The target was an L,D-transpeptidase from unclassified Elusimicrobiota, possibly a single domain of it.

Target sequence: MSASLSTWLRRLDRRVPWPALLAAGVFVLLGLRALETHLRARTAAAGPGFAAAAAAQDDLDVEIAERRSLKNLVAVNLDRAKRDAASLSRSRRVLFEGGLALSEEKRLLEKQWEIMTTWVLVDPTADRVQIMHGDQIDQILPLKGARERAVGGDRRALPARAVIVSKERFAHPERGKSEESDGRLDWDPPQVGTSSRARALGEYVLFTHEGLIIHGPPLDKKEHEAYAHLCLTLPLAVARKLYTRTFIGTTVVVKPASGAAPAAP

Starting nanobody, numbered sequentially along the chain like the target: QVQLVESGGGLVQPGGSLRLSCAASGFTFSKYDMNWYRQVPGQGLEWVTSIFDNGYASYADSVKGRFTVSRDNPKSTVSLQMNSLKPEDTGVYYCMAEDVDDPSDKHWGQGTQVTVSS

Here is the predicted structure of the unmutated complex.
Amino acid sequence: MSASLSTWLRRLDRRVPWPALLAAGVFVLLGLRALETHLRARTAAAGPGFAAAAAAQDDLDVEIAERRSLKNLVAVNLDRAKRDAASLSRSRRVLFEGGLALSEEKRLLEKQWEIMTTWVLVDPTADRVQIMHGDQIDQILPLKGARERAVGGDRRALPARAVIVSKERFAHPERGKSEESDGRLDWDPPQVGTSSRARALGEYVLFTHEGLIIHGPPLDKKEHEAYAHLCLTLPLAVARKLYTRTFIGTTVVVKPASGAAPAAP
Amino acid sequence: QVQLVESGGGLVQPGGSLRLSCAASGFTFSKYDMNWYRQVPGQGLEWVTSIFDNGYASYADSVKGRFTVSRDNPKSTVSLQMNSLKPEDTGVYYCMAEDVDDPSDKHWGQGTQVTVSS
Repeated sequence: MSASLSTWLRRLDRRVPWPALLAAGVFVLLGLRALETHLRARTAAAGPGFAAAAAAQDDLDVEIAERRSLKNLVAVNLDRAKRDAASLSRSRRVLFEGGLALSEEKRLLEKQWEIMTTWVLVDPTADRVQIMHGDQIDQILPLKGARERAVGGDRRALPARAVIVSKERFAHPERGKSEESDGRLDWDPPQVGTSSRARALGEYVLFTHEGLIIHGPPLDKKEHEAYAHLCLTLPLAVARKLYTRTFIGTTVVVKPASGAAPAAP
Repeated sequence: QVQLVESGGGLVQPGGSLRLSCAASGFTFSKYDMNWYRQVPGQGLEWVTSIFDNGYASYADSVKGRFTVSRDNPKSTVSLQMNSLKPEDTGVYYCMAEDVDDPSDKHWGQGTQVTVSS
């Protein structure tokens, strides 16, 4: 023990009654006990508030989890609805494209039927040409101005039946040339006035397997007469209509010019 | 838009007359042949008459001498004057325009009803 500490204690003992020191010490201990009791009471009083806040926090956590679950469910349903809409859109497109394909097939079949049923009846006695579909008349064309000829002097009767094997049209000046496009329509333009056959046979020409040439007015009558052939020459408008309404493979039936021979001795 | 509109049909007694008209739009009328067809009930289309782009006309045997077709290129119309009508002329009459240079370019009207009955 240092002398300073014992000196201090003796000095304190002389100046201060021993009972007063005990009273002060007891007072400090009671004060500390009171402070402890007060702090515990305040801690106990705050406990219900922390419990309420913790319960409120738990309620909010549950509510947030419920909203997240609902948000996820809505998102899943939205994604499903988007996929279903896309699937319906694809199905609608397939049906539309199928409808277009069927319409095109119908159109092609109708054209094939037209080609297979079209034939021509030439009736010189009645001065007419009939464009036929099966047994029905599609159109009657006049033969006025038509000439049946065996150019070159040979005796040749018109064949009773002739089949178109090729068609030639020498380009009309106002129809421009076909444009060369790489996918398509190679219009093979017969140039106006450039072929000797154009000058001899005219603009609209039908060649038959049997050698009959059905054509419009020649551009040059001398070249027509110099070209040996068997022909039926038609007025321009009739030749054009016949050319446009017939096909390669169309049958042309020619009636005899007279139903009965003259009975002359 | 190409359009053909027929008019002038109706009910008429045998021996009467009607005048059909077909108004055209949407194409160069002078470059087309104009045609009249009719649909008789229970039968297919029957050709009646044609008038070429140059005005030349032809007629089915059943109507020759009774019907007259004409065209008015400035007004883009074709007309069919039907005289001495018979009950067998009853049907729906169609106007058809055909391009003289492209036979696949055909246009049809919607038709007008002609009824000949006593």

All structures and effects on binding described here were computed, and none was measured.

Step 1 put aspartate in place of Asn54 in the nanobody's CDR2, and was predicted to be harmless but of no benefit. Neither version could be placed reliably on the target, so the added negative charge had no known partner. The starting design remained the incumbent.

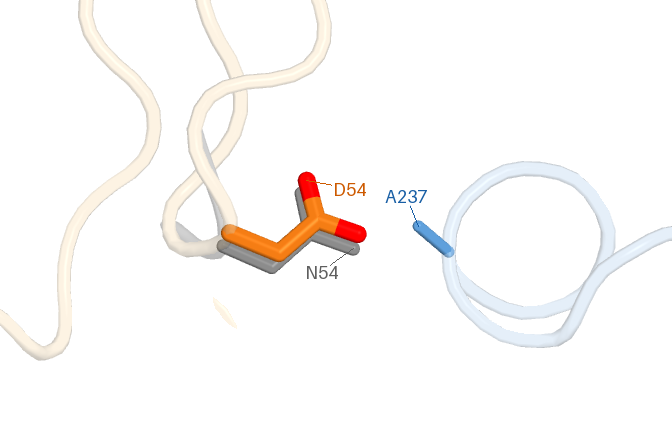
Aspartate in place of Asn54 near target Ala237, with the old side chain gray, the new one orange and target residues blue, as in all close-ups. Each close-up shows one of several predicted models, with close polar atoms joined by dashes; a bond that most other predictions lack is treated as absent in the text.

Step 2 tried arginine in place of Tyr59, also in CDR2, and the modelled interface deteriorated. A ring had given way to a flexible, positive side chain, but with the binding position still uncertain, no contact explained the decline. Tyrosine stayed.

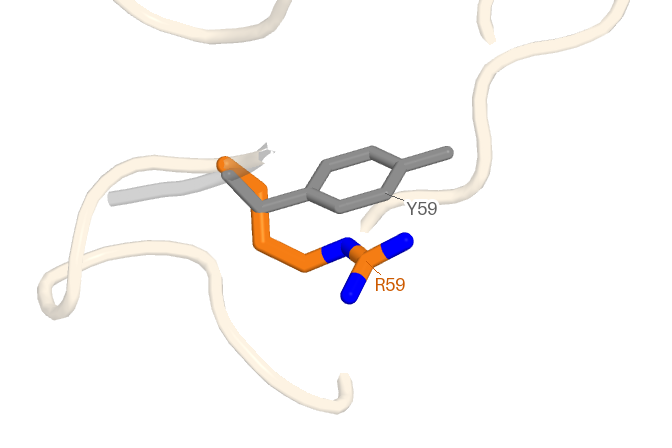
Arginine in place of Tyr59, with no target residue near enough to draw.

Histidine in place of CDR2's Asp53, at step 3, was predicted to be harmful and was dropped. It removed a negative charge, though neither model was settled enough to show whether that charge had a partner.

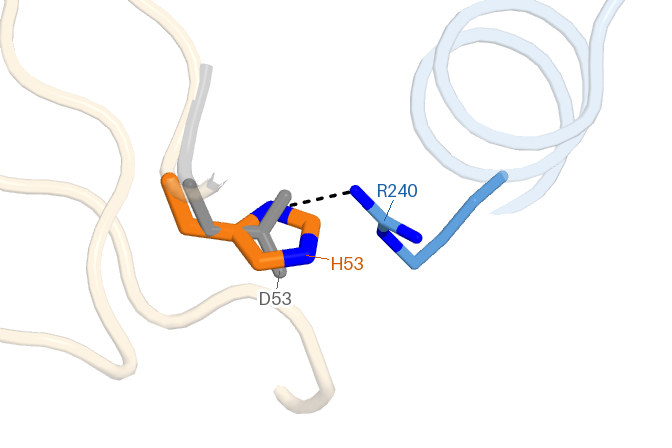
Histidine in place of Asp53, beside target Arg240.

Step 4 placed histidine in place of Asp99 in CDR3. The modelled interface improved, and this design became the incumbent. The nanobody now took up a credible position, yet His99 itself had no consistent contact with the target. The benefit was probably indirect, perhaps through the shape or charge of an acid-rich loop.

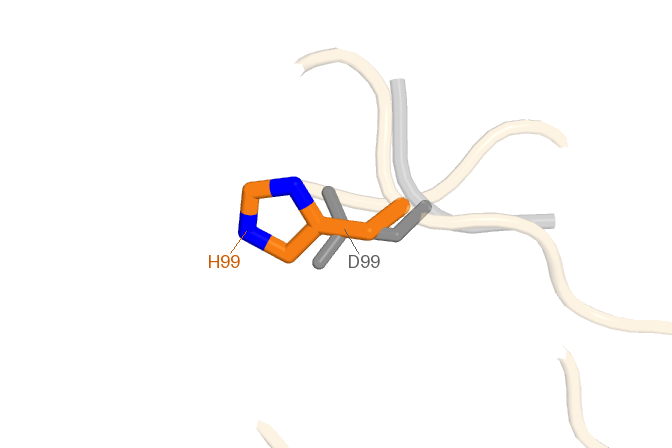
Histidine in place of Asp99, with no target residue within drawing range.

Phenylalanine in place of Ser104 in CDR3 followed at step 5, and was predicted to be helpful. Serine had made no lasting contact, whereas the ring lay against target Lys111 and Glu114 on a helix and Phe247 on a loop. The carbon stems of charged residues can join an aromatic neighbor to form a nonpolar surface. Covering it apparently outweighed the loss of a hydrogen bond between nanobody Asp101 and target Tyr204. Phe104 joined His99 in the incumbent.

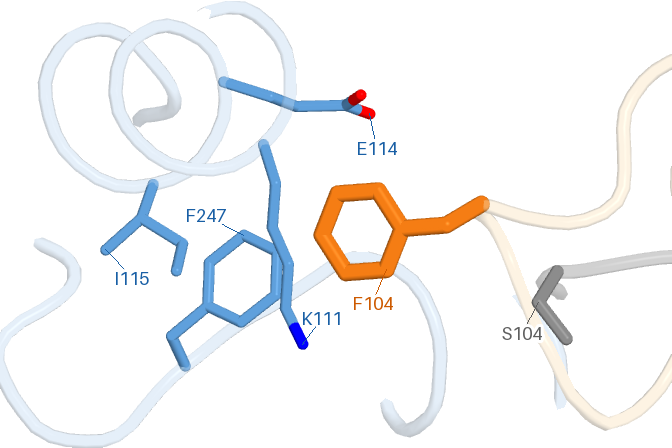
Phenylalanine in place of Ser104, among target Lys111, Glu114, Ile115 and Phe247.

With methionine in place of Phe104 at step 6, the modelled interface deteriorated. Methionine kept target Lys111 and reached Arg107, but gave up Glu114 and Phe247. A slender, flexible chain seemed a poor replacement for the flat ring, which was retained.

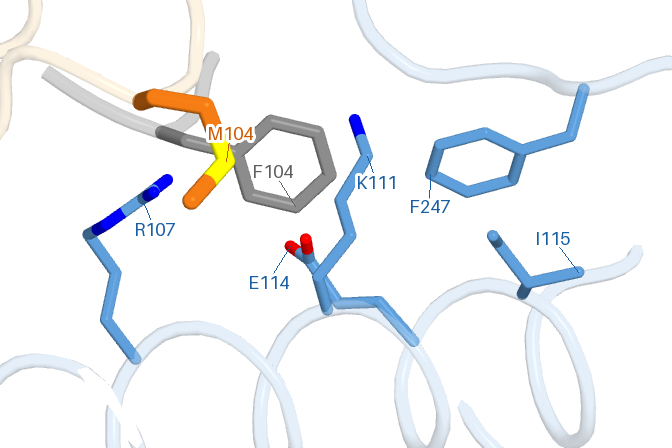
Methionine in place of Phe104, with target Arg107, Lys111, Glu114, Ile115 and Phe247.

Step 7, leucine in place of Pro103 in CDR3, was predicted to be harmful. Proline had rested on target Thr244, while leucine met Arg245 and Phe247 instead. The larger side chain may have been too bulky to sit against the threonine. The incumbent kept proline.

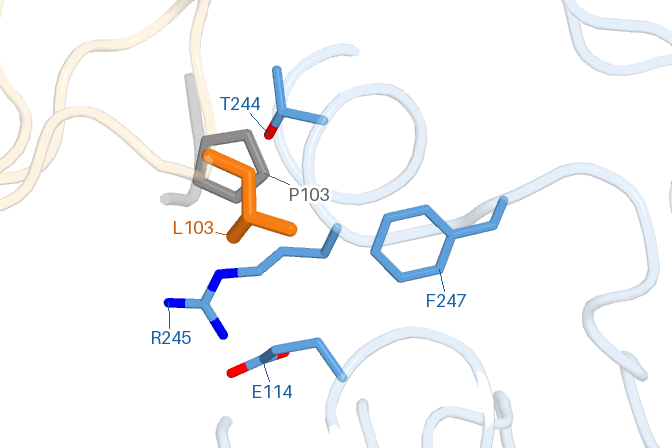
Leucine in place of Pro103, near target Glu114, Thr244, Arg245 and Phe247.

Step 8 introduced asparagine in place of Asp33 in CDR1, and the modelled interface deteriorated sharply. Aspartate had formed salt bridges with Arg240 and Lys241 on a target helix, and without it the nanobody no longer had a dependable position. Since asparagine is similar in size but neutral, the charge was most likely what mattered. The substitution was discarded.

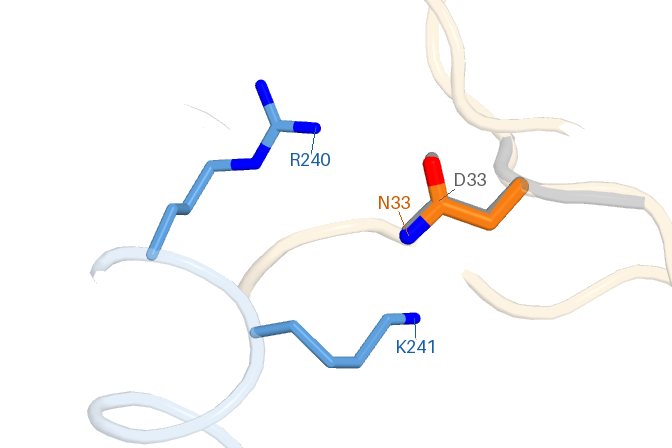
Asparagine in place of Asp33, overlaid on the earlier design's pose, with target Arg240 and Lys241.

Glycine in place of Val100 in CDR3, at step 9, was predicted to be harmful. Valine had leaned against target Arg240. Glycine, lacking a side chain, made a backbone hydrogen bond to target Thr244 instead, and the nanobody sat differently. Lost packing or a looser loop could have been responsible, though the shift made the cause hard to isolate. Valine stayed.

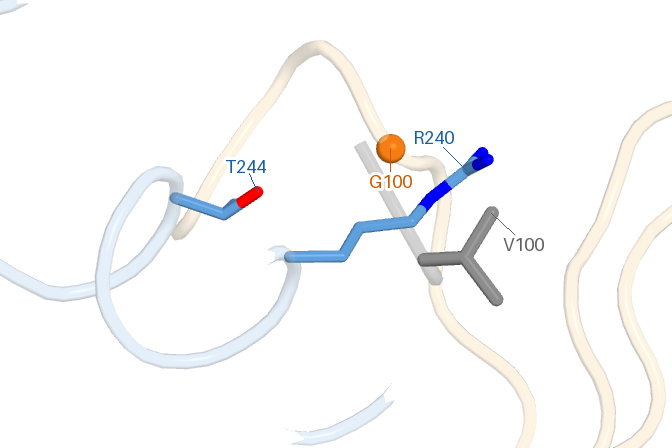
Glycine in place of Val100, with target Arg240 and Thr244.

At step 10, proline in place of Ser50 in CDR2 was predicted to be very harmful. Serine had hydrogen-bonded to Gln139 on a target strand, which proline only grazed. Proline has no hydroxyl and may also have strained the backbone. Nanobody Asn35 picked up a hydrogen bond to Gln139, and nanobody Pro103 reached target Arg245, but these did not compensate. Serine was kept.

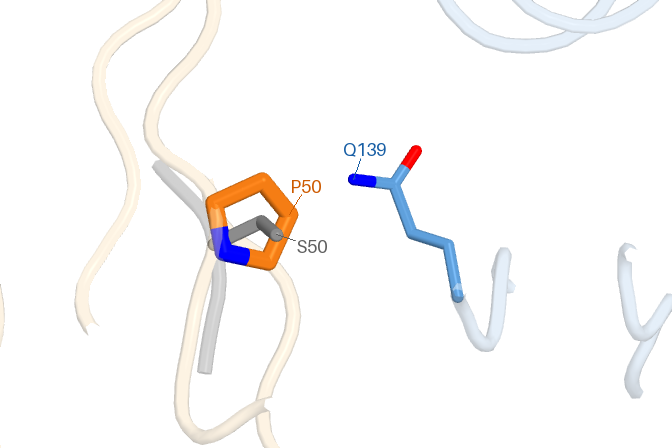
Proline in place of Ser50, next to target Gln139.

Step 11 tested tyrosine in place of Phe104, and the modelled interface deteriorated severely. The ring still touched target Lys111 but had left Glu114 and Phe247. Tyrosine differs only by a hydroxyl, which suggested that the site had no room or suitable partner for a polar tip. The incumbent was unchanged.

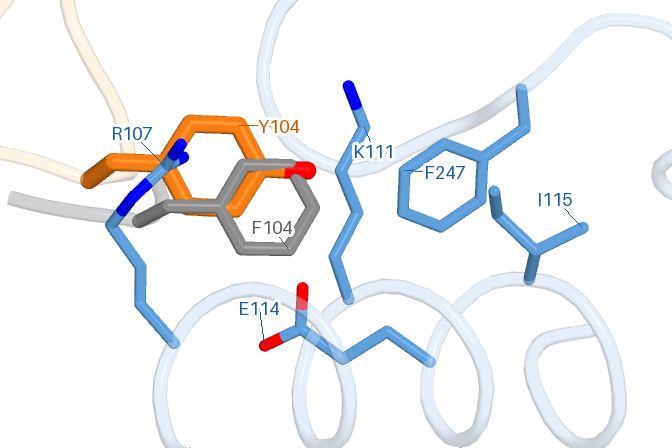
Tyrosine in place of Phe104, among target Arg107, Lys111, Glu114, Ile115 and Phe247.

With alanine in place of Pro103 at step 12, the modelled interface improved. Alanine kept the contact with target Thr244 and added Arg245, although nanobody Phe52 came away from target Val238. Leucine had also reached Arg245 and fared worse, so the likelier advantage was a side chain small enough to fit against both helix residues. Ala103 entered the incumbent.

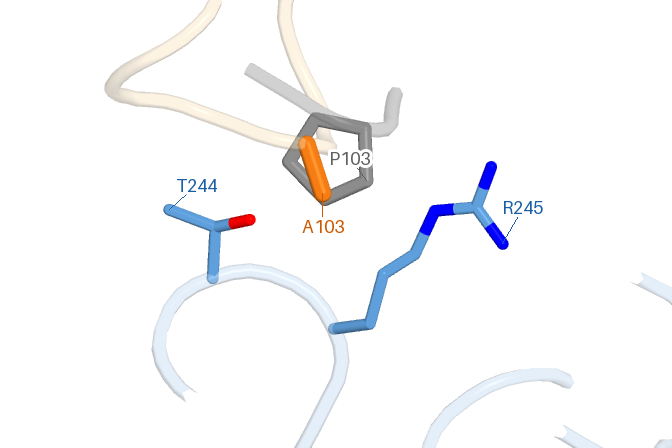
Alanine in place of Pro103, beside target Thr244 and Arg245.

Step 13 used serine in place of Thr28 in CDR1 and left the modelled interface essentially unchanged. Threonine had only brushed target Ser181 and Asp182, and serine brushed just Asp182. The missing methyl group apparently counted for little at this fringe. The substitution was not adopted.

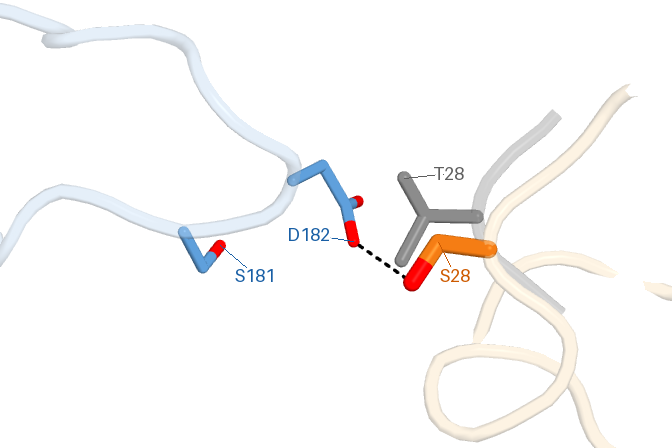
Serine in place of Thr28, near target Ser181 and Asp182.

Leucine in place of Phe104, at step 14, was predicted to be harmful. The ring's contacts with target Lys111, Glu114 and Phe247 disappeared, and leucine formed no stable ones of its own. Like methionine, it suggested that being hydrophobic was not enough without the ring's shape and reach. Phenylalanine remained.

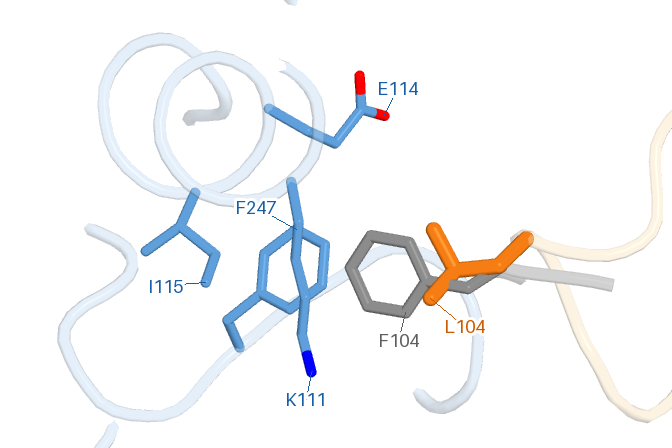
Leucine in place of Phe104, with target Lys111, Glu114, Ile115 and Phe247.

Step 15, arginine in place of Asp101 in CDR3, was predicted to be neutral. Aspartate had formed a salt bridge with target Arg169 while lying close to the like-charged Asp188. Arginine reversed this, pairing with Asp188 and approaching Arg169, so attraction and repulsion probably just traded places. Nanobody Thr28 also gained backbone and side-chain hydrogen bonds to target Asp182, with no net benefit. The incumbent stood.

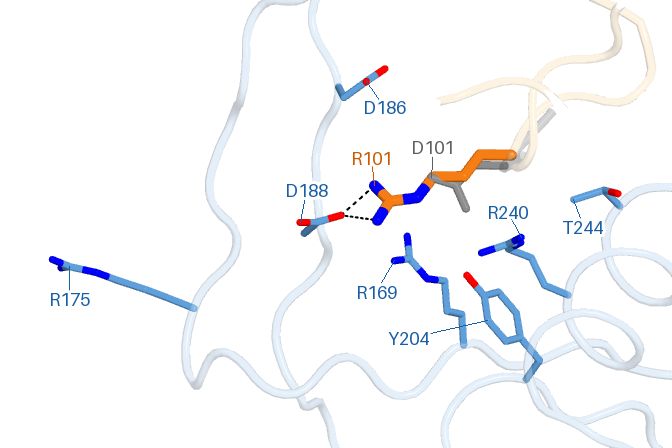
Arginine in place of Asp101, with target Arg169, Arg175, Asp186, Asp188, Tyr204, Arg240 and Thr244.

The best design was the incumbent from step 12, carrying His99, Ala103 and Phe104. Its predicted interface was far better than that of the start, although confidence in it was only moderate.

Final sequence: QVQLVESGGGLVQPGGSLRLSCAASGFTFSKYDMNWYRQVPGQGLEWVTSIFDNGYASYADSVKGRFTVSRDNPKSTVSLQMNSLKPEDTGVYYCMAEHVDDAFDKHWGQGTQVTVSS

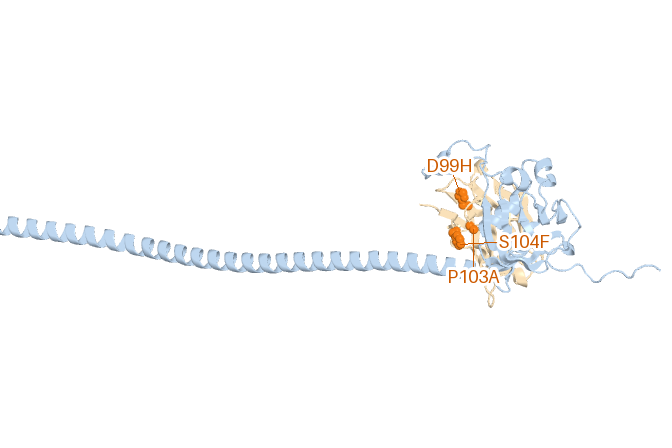
The whole final complex, with the target pale blue, the nanobody pale orange and the side chains that differ from the start as orange spheres.

Against this target, the predictions favored acidic side chains facing its basic helix. In the final model, nanobody Asp33 paired with target Lys241, Asp53 with Arg240, and Glu98 with Lys241 and Arg245. Removing the charge at 33 or 53 was unfavorable, strongly so at 33. Beside these pairs, the models preferred closely fitting nonpolar groups in CDR3: valine at 100 against Arg240, a small alanine at 103 against Thr244 and Arg245, and phenylalanine at 104 against Lys111, Glu114 and Phe247. Histidine was preferred over aspartate at 99, without a direct contact.

Along the target strand from Asp138 to Pro142, the predictions favored serine at nanobody position 50 for its hydrogen bond to Gln139. Nanobody Trp47, Phe52 and Tyr56 packed along this stretch, and Tyr37 and Ser58 added hydrogen bonds. Further salt bridges joined nanobody Lys31 to target Glu179 and Asp186, Asp61 to Arg128, Asp105 to Arg184, and Lys106 to Glu114. These supporting residues were never varied, so their individual worth remained unknown.

Positions 28 and 101 tolerated the alternatives tried. Besides losing the acids at 33 and 53, the predictions argued against proline at 50, arginine at 59, glycine at 100, a bulky leucine at 103, and either an aliphatic chain or a hydroxyl-tipped ring at 104.